Mutating a minibinder against bacterial single-stranded DNA-binding protein

The target is a bacterial single-stranded DNA-binding protein.

Target sequence: MSDYNRVIMMGRLTAKPELRYTPSGDAVTTLRLATSRRYKTKSGEDREDTCFIDASVWRKQAETCSEYLVKGQKVLVEGSLVMRQWETSSKEKRTNYEIQALRVLFMEKPRNASSASSDEKVSGGELPPPSEDEEEIPF

Starting binder sequence: GEYEDMKAFERMHIRVLILRALQGPLAAYRYFMREYNATDSSWIKEMVMINKDVFAELRRDAQEEANQ

Modelled complex:
């Protein structure tokens, strides 16, 4: 029934993500991503193109991202490309594209280690005992 | 070294994403567990721990699929 829309982007943060809350109390943060590609021109000069895009992250992941991540850290974001439209006070229509994050993976060790306080374990994820061929993950 | 471990971790997770999209979370989780148990890299295992919520979600979704 649904179409398919998925973006996978790996890049670095251009700013520390700040945690905020909607009026309904949902946690949200914005990851400001930069991805670059390097190439040589026909004359042999090194060039670099950079793509900037924002990713919206919600709820528990927003809290984790804002706690762990700082400017310059590398992440991988999986999500959907979404379009936002609005009118300015002067009635001009504006369009912007961003990623609505489904999952965020940290690709470097966090420079801020204070979040070792993941004290609340997710206890609802019990699995059957693993088969003898599988080693349990320690979380 | 560390650069090679970083690239291996990146490749592993991209494969997890593809398998999840094409075959579902159970197949992706089985692949993830095979790679996790096969690696000797302490760096990769630490990165899995740093990202434990992501992999725990995958495990939960795999369990749900298995129970269907």
């Amino acid at each position: 029934m649904s179409d398919y829309n998925r973006v996978i982007m790996m890049g670095r943060l251009t700013a520390k993500p700040e945690l905020r809350y909607t009026p309904s109390g949902d946690a949200v943060t914005t990851l400001r991503l930069a991805t670059s590609r390097r190439y040589k021109t026909k004359s042999g000069e090194d060039r670099e193109d950079t793509c900037f895009i924002d990713a919206s992250v919600w709820r528990k992941q927003a809290e984790t991202c804002s706690e762990y991540l700082v400017k310059g850290q590398k992440v991988l974001v999986e999500g959907s490309l979404v379009m936002r439209q609005w009118e300015t006070s002067s009635k001009e229509k504006r369009t912007n594209y961003e990623i609505q994050a489904l999952r965020v993976l940290f690709m470097e060790k966090p420079r801020n280690a204070s979040s070792a306080s993941s004290d609340e374990k997710v206890s609802g994820g019990e699995l059957p005992p693993p088969s003898e061929d599988e080693e349990e993950i320690p979380f | 070294g560390e650069y090679e471990d970083m690239k291996a971790f990146e490749r592993m997770h991209i494969r997890v994403l593809i398998l999840r999209a094409l075959q579902g979370p159970l197949a992706a989780y089985r692949y993830f567990m095979r790679e996790y148990n096969a690696t000797d890299s302490s760096w990769i295992k630490e990165m899995v721990m740093i990202n434990k919520d992501v992999f725990a979600e995958l495990r939960r979704d795999a369990q749900e699929e298995a129970n269907q």

All structures here are computed, so every effect on binding is a prediction rather than a measurement.

Step 1. The predicted effect of E10D on binding is strongly negative. Glu10, in the binder's first helix, lies against target Met10 and Met107 and forms a salt bridge with target Lys74. With aspartate, no reliable bound arrangement emerges. The charge is retained on a side chain one methylene shorter, which suggests that reach matters. The starting design remains the running best.

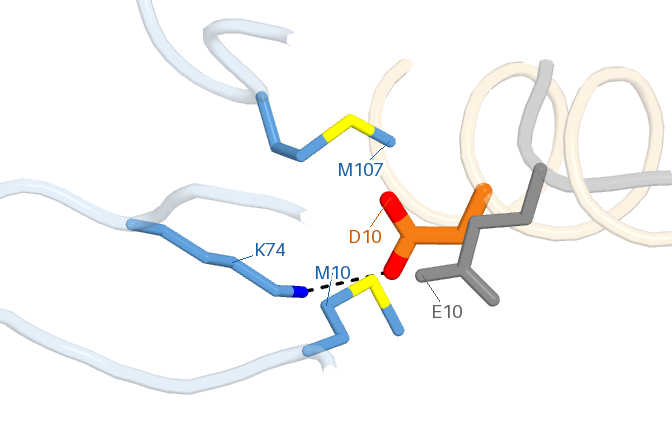
E10D beside target Met10, Lys74 and Met107, with the old side chain gray, the new one orange and target residues blue. In every panel, a dashed line is a polar contact in that particular model; only those that persist from model to model count as bonds in the text.

Step 2. The modelled effect of R59V on binding, judged against the running best, is neutral. Arg59, in the binder's third helix, contacts target Leu127 and hydrogen-bonds to the backbone of target Phe139. Valine only grazes Leu127, so these interactions appear dispensable. The mutation is not kept.

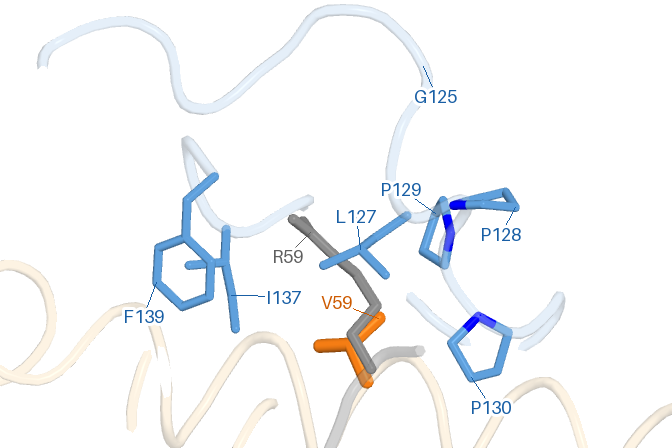
R59V near target Leu127, Ile137 and Phe139.

Step 3. With M49A/F55I, predicted affinity increases. In the third helix, binder Met49 rests on target Pro138 and Phe139, and binder Phe55 on target Leu105 and Phe139. Neither replacement holds a lasting contact. The binder shifts, giving up some other contacts with the target's tail, while its Ile14 and Leu17 gain target strand residues Leu76 and Glu78, respectively. This reseating may explain the gain, though neither mutation can be credited alone. Both are carried forward.

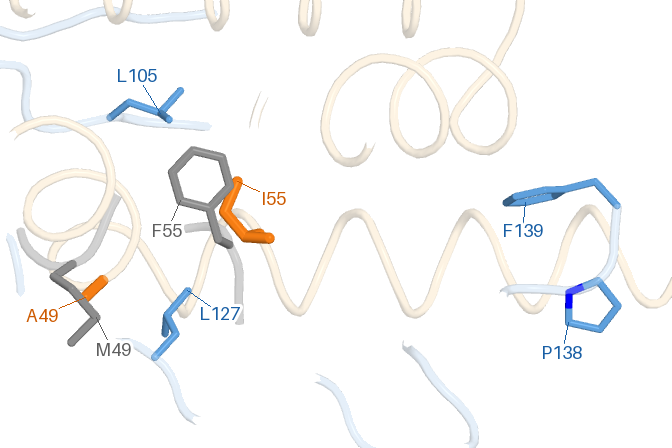
M49A/F55I near target Leu105, Pro138 and Phe139.

Step 4. N51E, applied to this design, is predicted to yield a far looser binder. Binder Asn51, in the third helix, sits against target Leu105 and Phe106 and hydrogen-bonds to the latter's backbone. The glutamate variant cannot be placed with confidence, plausibly because a longer, charged group lacking a hydrogen-bond donor cannot replace the amide. Asn51 stays.

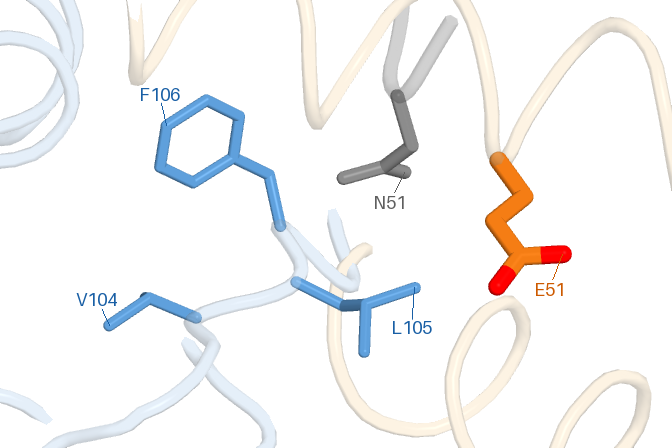
N51E overlaid on the earlier pose, beside target Val104, Leu105 and Phe106.

Step 5. In silico, I18W/A21K should leave affinity about the same. Both first-helix positions turn glancing contacts into fuller ones, tryptophan with target Ile8 and lysine with target Tyr4. However, binder Ile14 and Leu17 lose target Leu76, so gains and losses may cancel. Neither mutation is kept.

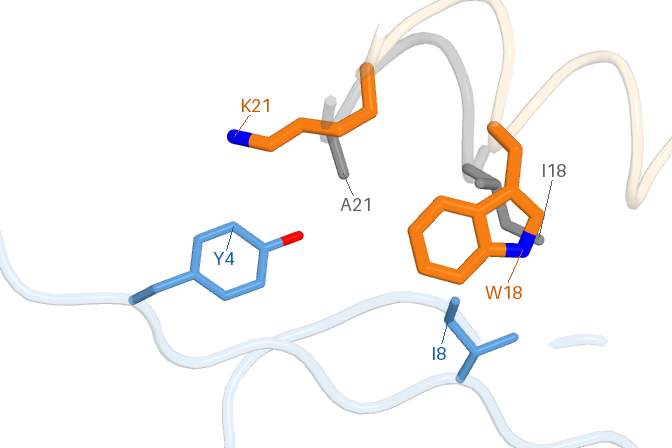
I18W/A21K beside target Tyr4 and Ile8.

Step 6. The computed effect of E10S on binding is strongly negative. Serine still meets target Met10 but loses target Met107 and the bridge to Lys74, and binder Ile14 and Leu17 come away from target Leu76. Although polar, serine is probably too short for this site. Glutamate stays.

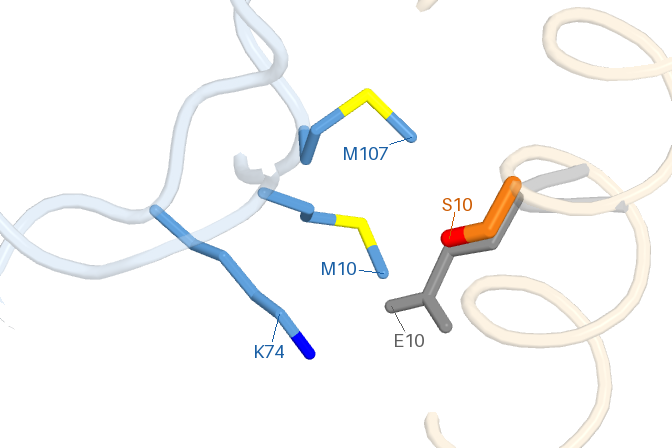
E10S beside target Met10, Lys74 and Met107.

Step 7. Judged against the running best, the predicted effect of Y36F is neutral. The binder shifts, but neither ring at this second-helix position engages the target consistently, so the lost hydroxyl apparently contributes little. The mutation is set aside.

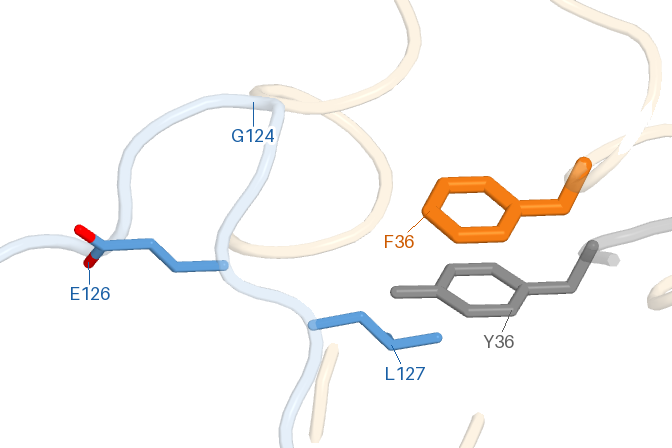
Y36F with target Gly124, Glu126 and Leu127.

Step 8. With A21S, affinity is expected to increase. Binder Ala21 only brushes target Tyr4, whereas serine hydrogen-bonds to it. A small hydroxyl seems well suited to this loop tyrosine, although the binder also moves and exchanges contacts along the target's tail, which may contribute. A21S joins the running best.

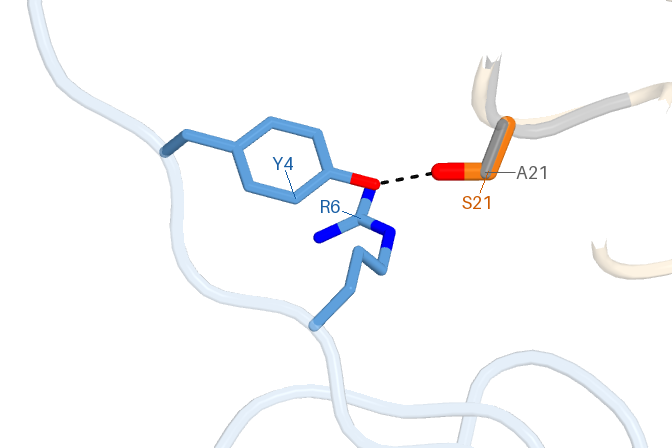
A21S near target Tyr4 and Arg6, with the old binder overlaid on the new pose.

Step 9. E10M/A27G yields a much looser binder in the model, with no dependable placement on the target. Binder Ala27, in the second helix, has no stable contact to lose, while binder Glu10 pairs with target Lys74. Losing that polar group may be responsible, and glycine may also weaken the helix; this step cannot separate the two. Both mutations are dropped.

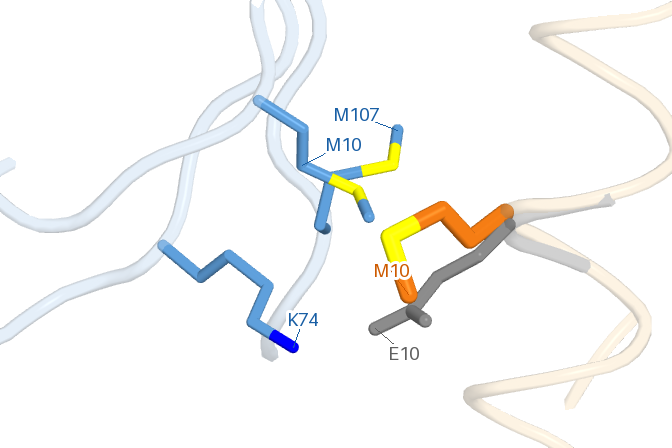
E10M overlaid on the earlier pose, beside target Met10, Lys74 and Met107.

Step 10. In silico, A49K should scarcely alter affinity. Alanine skims target Ser118, while lysine reaches target Leu127 in a shifted complex. Binder Arg30 gains target Phe139 as binder Arg15 and Ile18 lose it, apparently an even trade. Alanine stays.

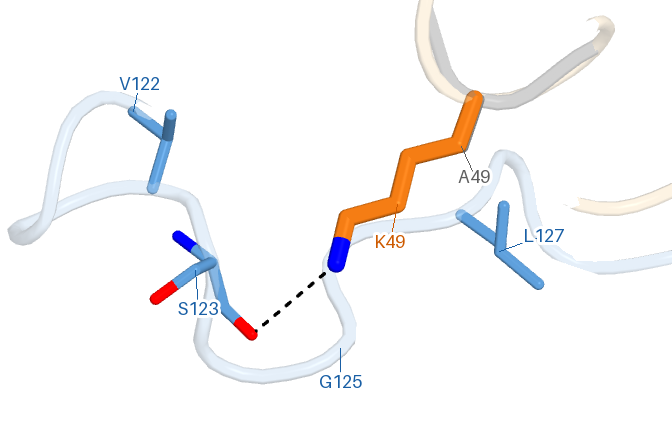
A49K near target Val122 and Leu127, with the old binder overlaid on the new pose.

Step 11. The predicted effect of E46A on binding is neutral. Binder Glu46, in the third helix, forms a salt bridge with target Lys109, which alanine hardly reaches. The ion pair may only just repay the cost of shedding water. The mutation is not adopted.

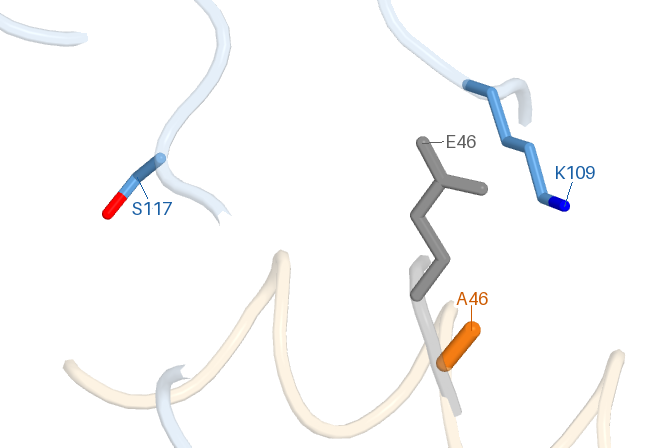
E46A near target Lys109 and Ser117.

Step 12. The effect of E10A, judged against the running best, is a large reduction in predicted binding. Glutamate's contacts with target Met10 and Lys74 give way to a complex too uncertain to interpret. A methyl group presumably supplies neither the reach nor the polarity required, and glutamate is retained.

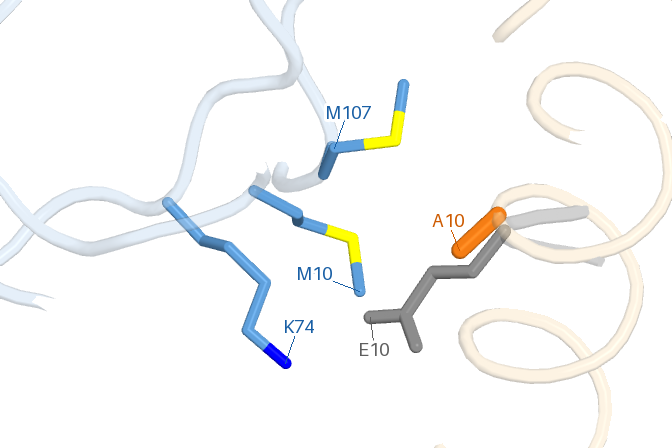
E10A overlaid on the earlier pose, beside target Met10, Lys74 and Met107.

Step 13. With H13S, computed affinity increases. Binder His13, in the first helix, leans on target Leu105; serine only lightly touches target Leu76, Leu105 and Met107. Some tail contacts go, but binder Leu17 gains target Arg103 and binder Trp43 regains target Lys109. The smaller residue may let its neighbours settle more favorably. H13S is carried forward.

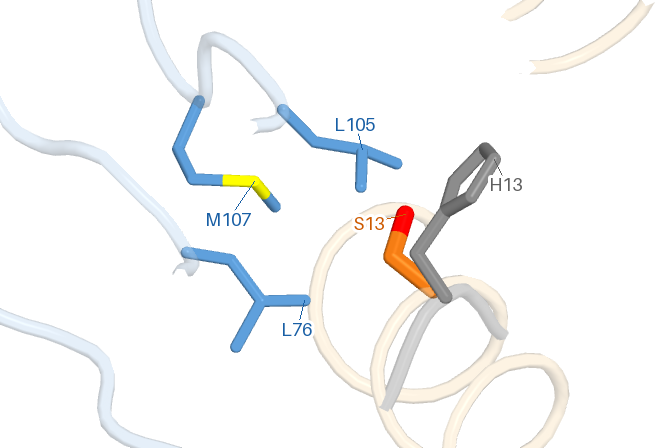
H13S near target Leu76, Leu105 and Met107, with the old binder overlaid on the new pose.

Step 14. R30M is predicted to yield a binder roughly equivalent to the running best. Binder Arg30, in the second helix, lies along target Pro138 and Phe139 and hydrogen-bonds to the proline's backbone. Methionine maintains none of this, again suggesting that the tail contributes little. The mutation is not kept.

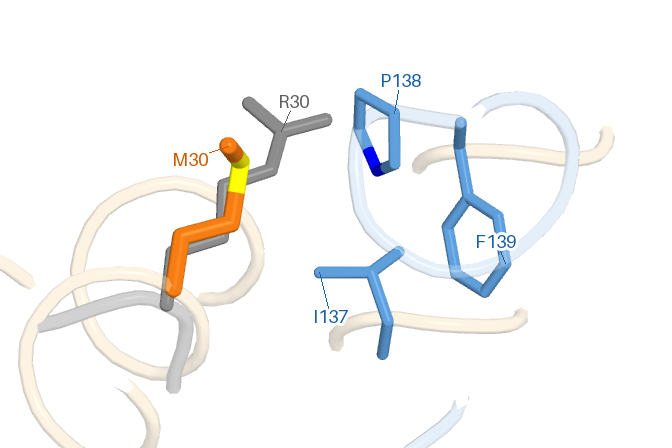
R30M near target Ile137, Pro138 and Phe139.

Step 15. In silico, E10M alone should lower affinity sharply. The new methionine touches the target's own Met10 but loses target Met107 and Lys74. Length without a polar end seems insufficient, and the penalty arises without any glycine at binder position 27. Glutamate stays.

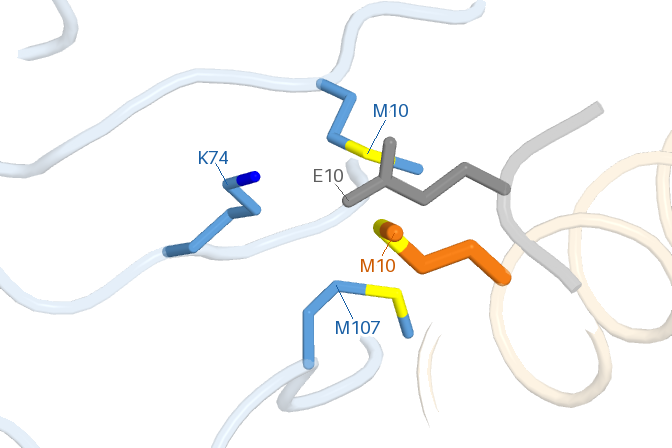
E10M beside target Met10, Lys74 and Met107.

Step 16. The modelled effect of E10L on binding is strongly negative. Leucine nestles against target Met10, Leu76 and Met107 but offers target Lys74 no polar partner, and binder Ile14 loses Leu76. Hydrophobic contact apparently cannot substitute for polarity here. The mutation is discarded.

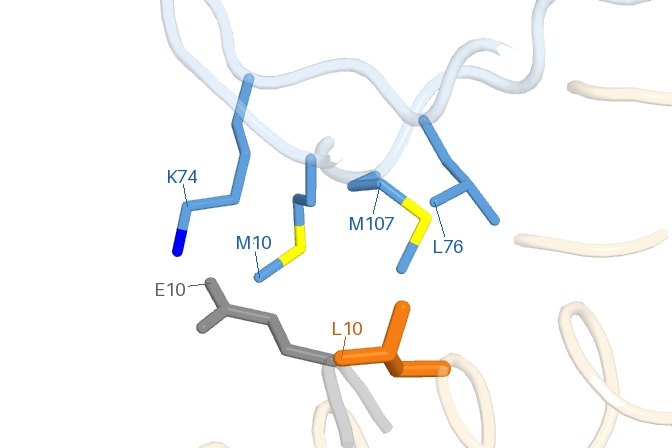
E10L among target Met10, Lys74, Leu76 and Met107.

Step 17. Against the running best, the predicted effect of L17E/E46L is a reduction in binding. Binder Leu17 spans target Ile8, Leu76, Glu78, Arg103 and Leu105. Glutamate there bridges to Arg103 but loses Leu76 and approaches the like charge of Glu78, while binder Glu57 loses its own bridge to Arg103 in the shifted complex. Binder Leu46 touches target Lys109 and Val122 without an ion pair. Since E46A is tolerated, L17E is the likelier cause, though it is not tested alone. Neither is kept.

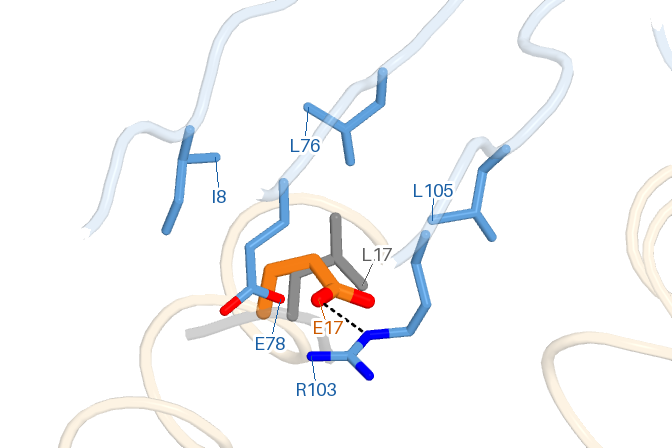
L17E among target Ile8, Leu76, Glu78, Arg103 and Leu105.

Step 18. With E10Q, affinity is expected to stay about level. Glutamine preserves the contacts with target Met10 and Met107 without the salt bridge to target Lys74. The site therefore seems to need glutamate's length and a polar end more than its charge. The running best is unchanged.

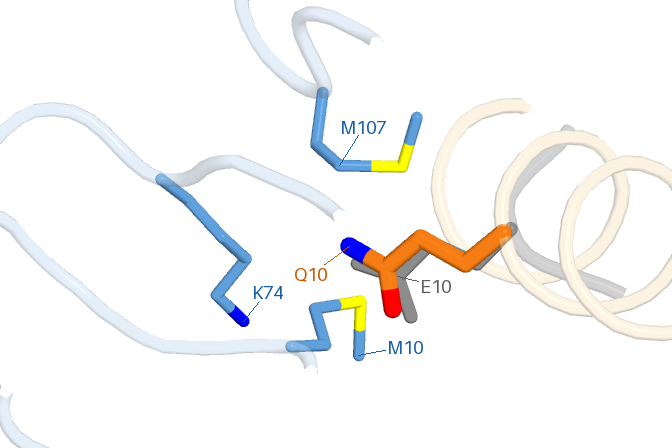
E10Q beside target Met10, Lys74 and Met107.

Step 19. A49L yields a binder computed to be comparable to the running best. The pose moves, but neither alanine nor leucine stays in contact with the target, so the added bulk apparently finds no use. Alanine stays.

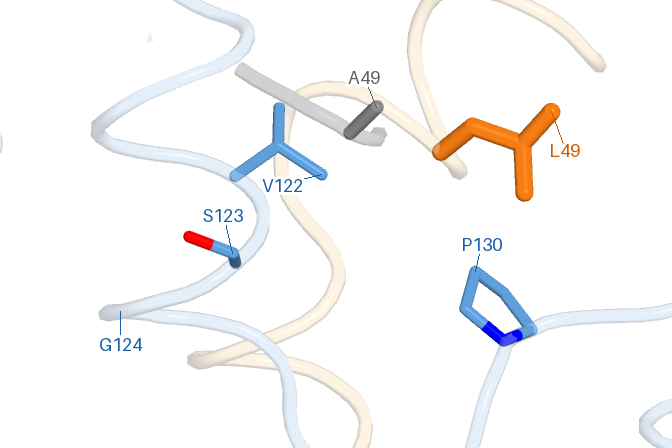
A49L with target Val122, Ser123, Gly124 and Pro130.

The best design overall carries H13S/A21S/M49A/F55I and is predicted to bind far better than the start, through a confidently modelled interface.

Final binder sequence: GEYEDMKAFERMSIRVLILRSLQGPLAAYRYFMREYNATDSSWIKEMVAINKDVIAELRRDAQEEANQ

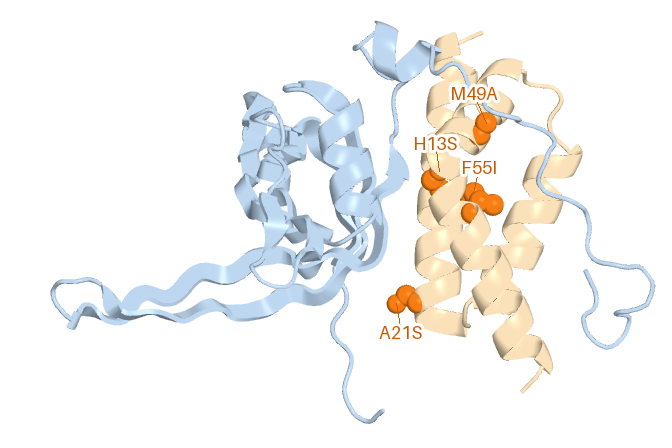
The final complex, with the target pale blue, the binder pale orange and the side chains of H13S/A21S/M49A/F55I as orange spheres.

The predictions favor a binder whose first and third helices cover the target's strands. Binder position 10 calls for a long, polar side chain, glutamate or glutamine, against target Met10 and Met107. Binder Asn51 supplies an amide to the backbone of target Phe106, and hydrophobic binder Ile14 and Leu17 cover the patch around target Leu76. Serine is favored at binder position 21, where it hydrogen-bonds to target Tyr4, and at position 13, where less bulk seems useful. Alanine and isoleucine at binder positions 49 and 55 are favored as a pair.

The predictions disfavor short or nonpolar residues at binder position 10, glutamate at 51 and, less certainly, glutamate at 17. They give little reason to pursue the salt bridge to target Lys109 or extra contacts with the target's tail, especially at the expense of the fit against its strands.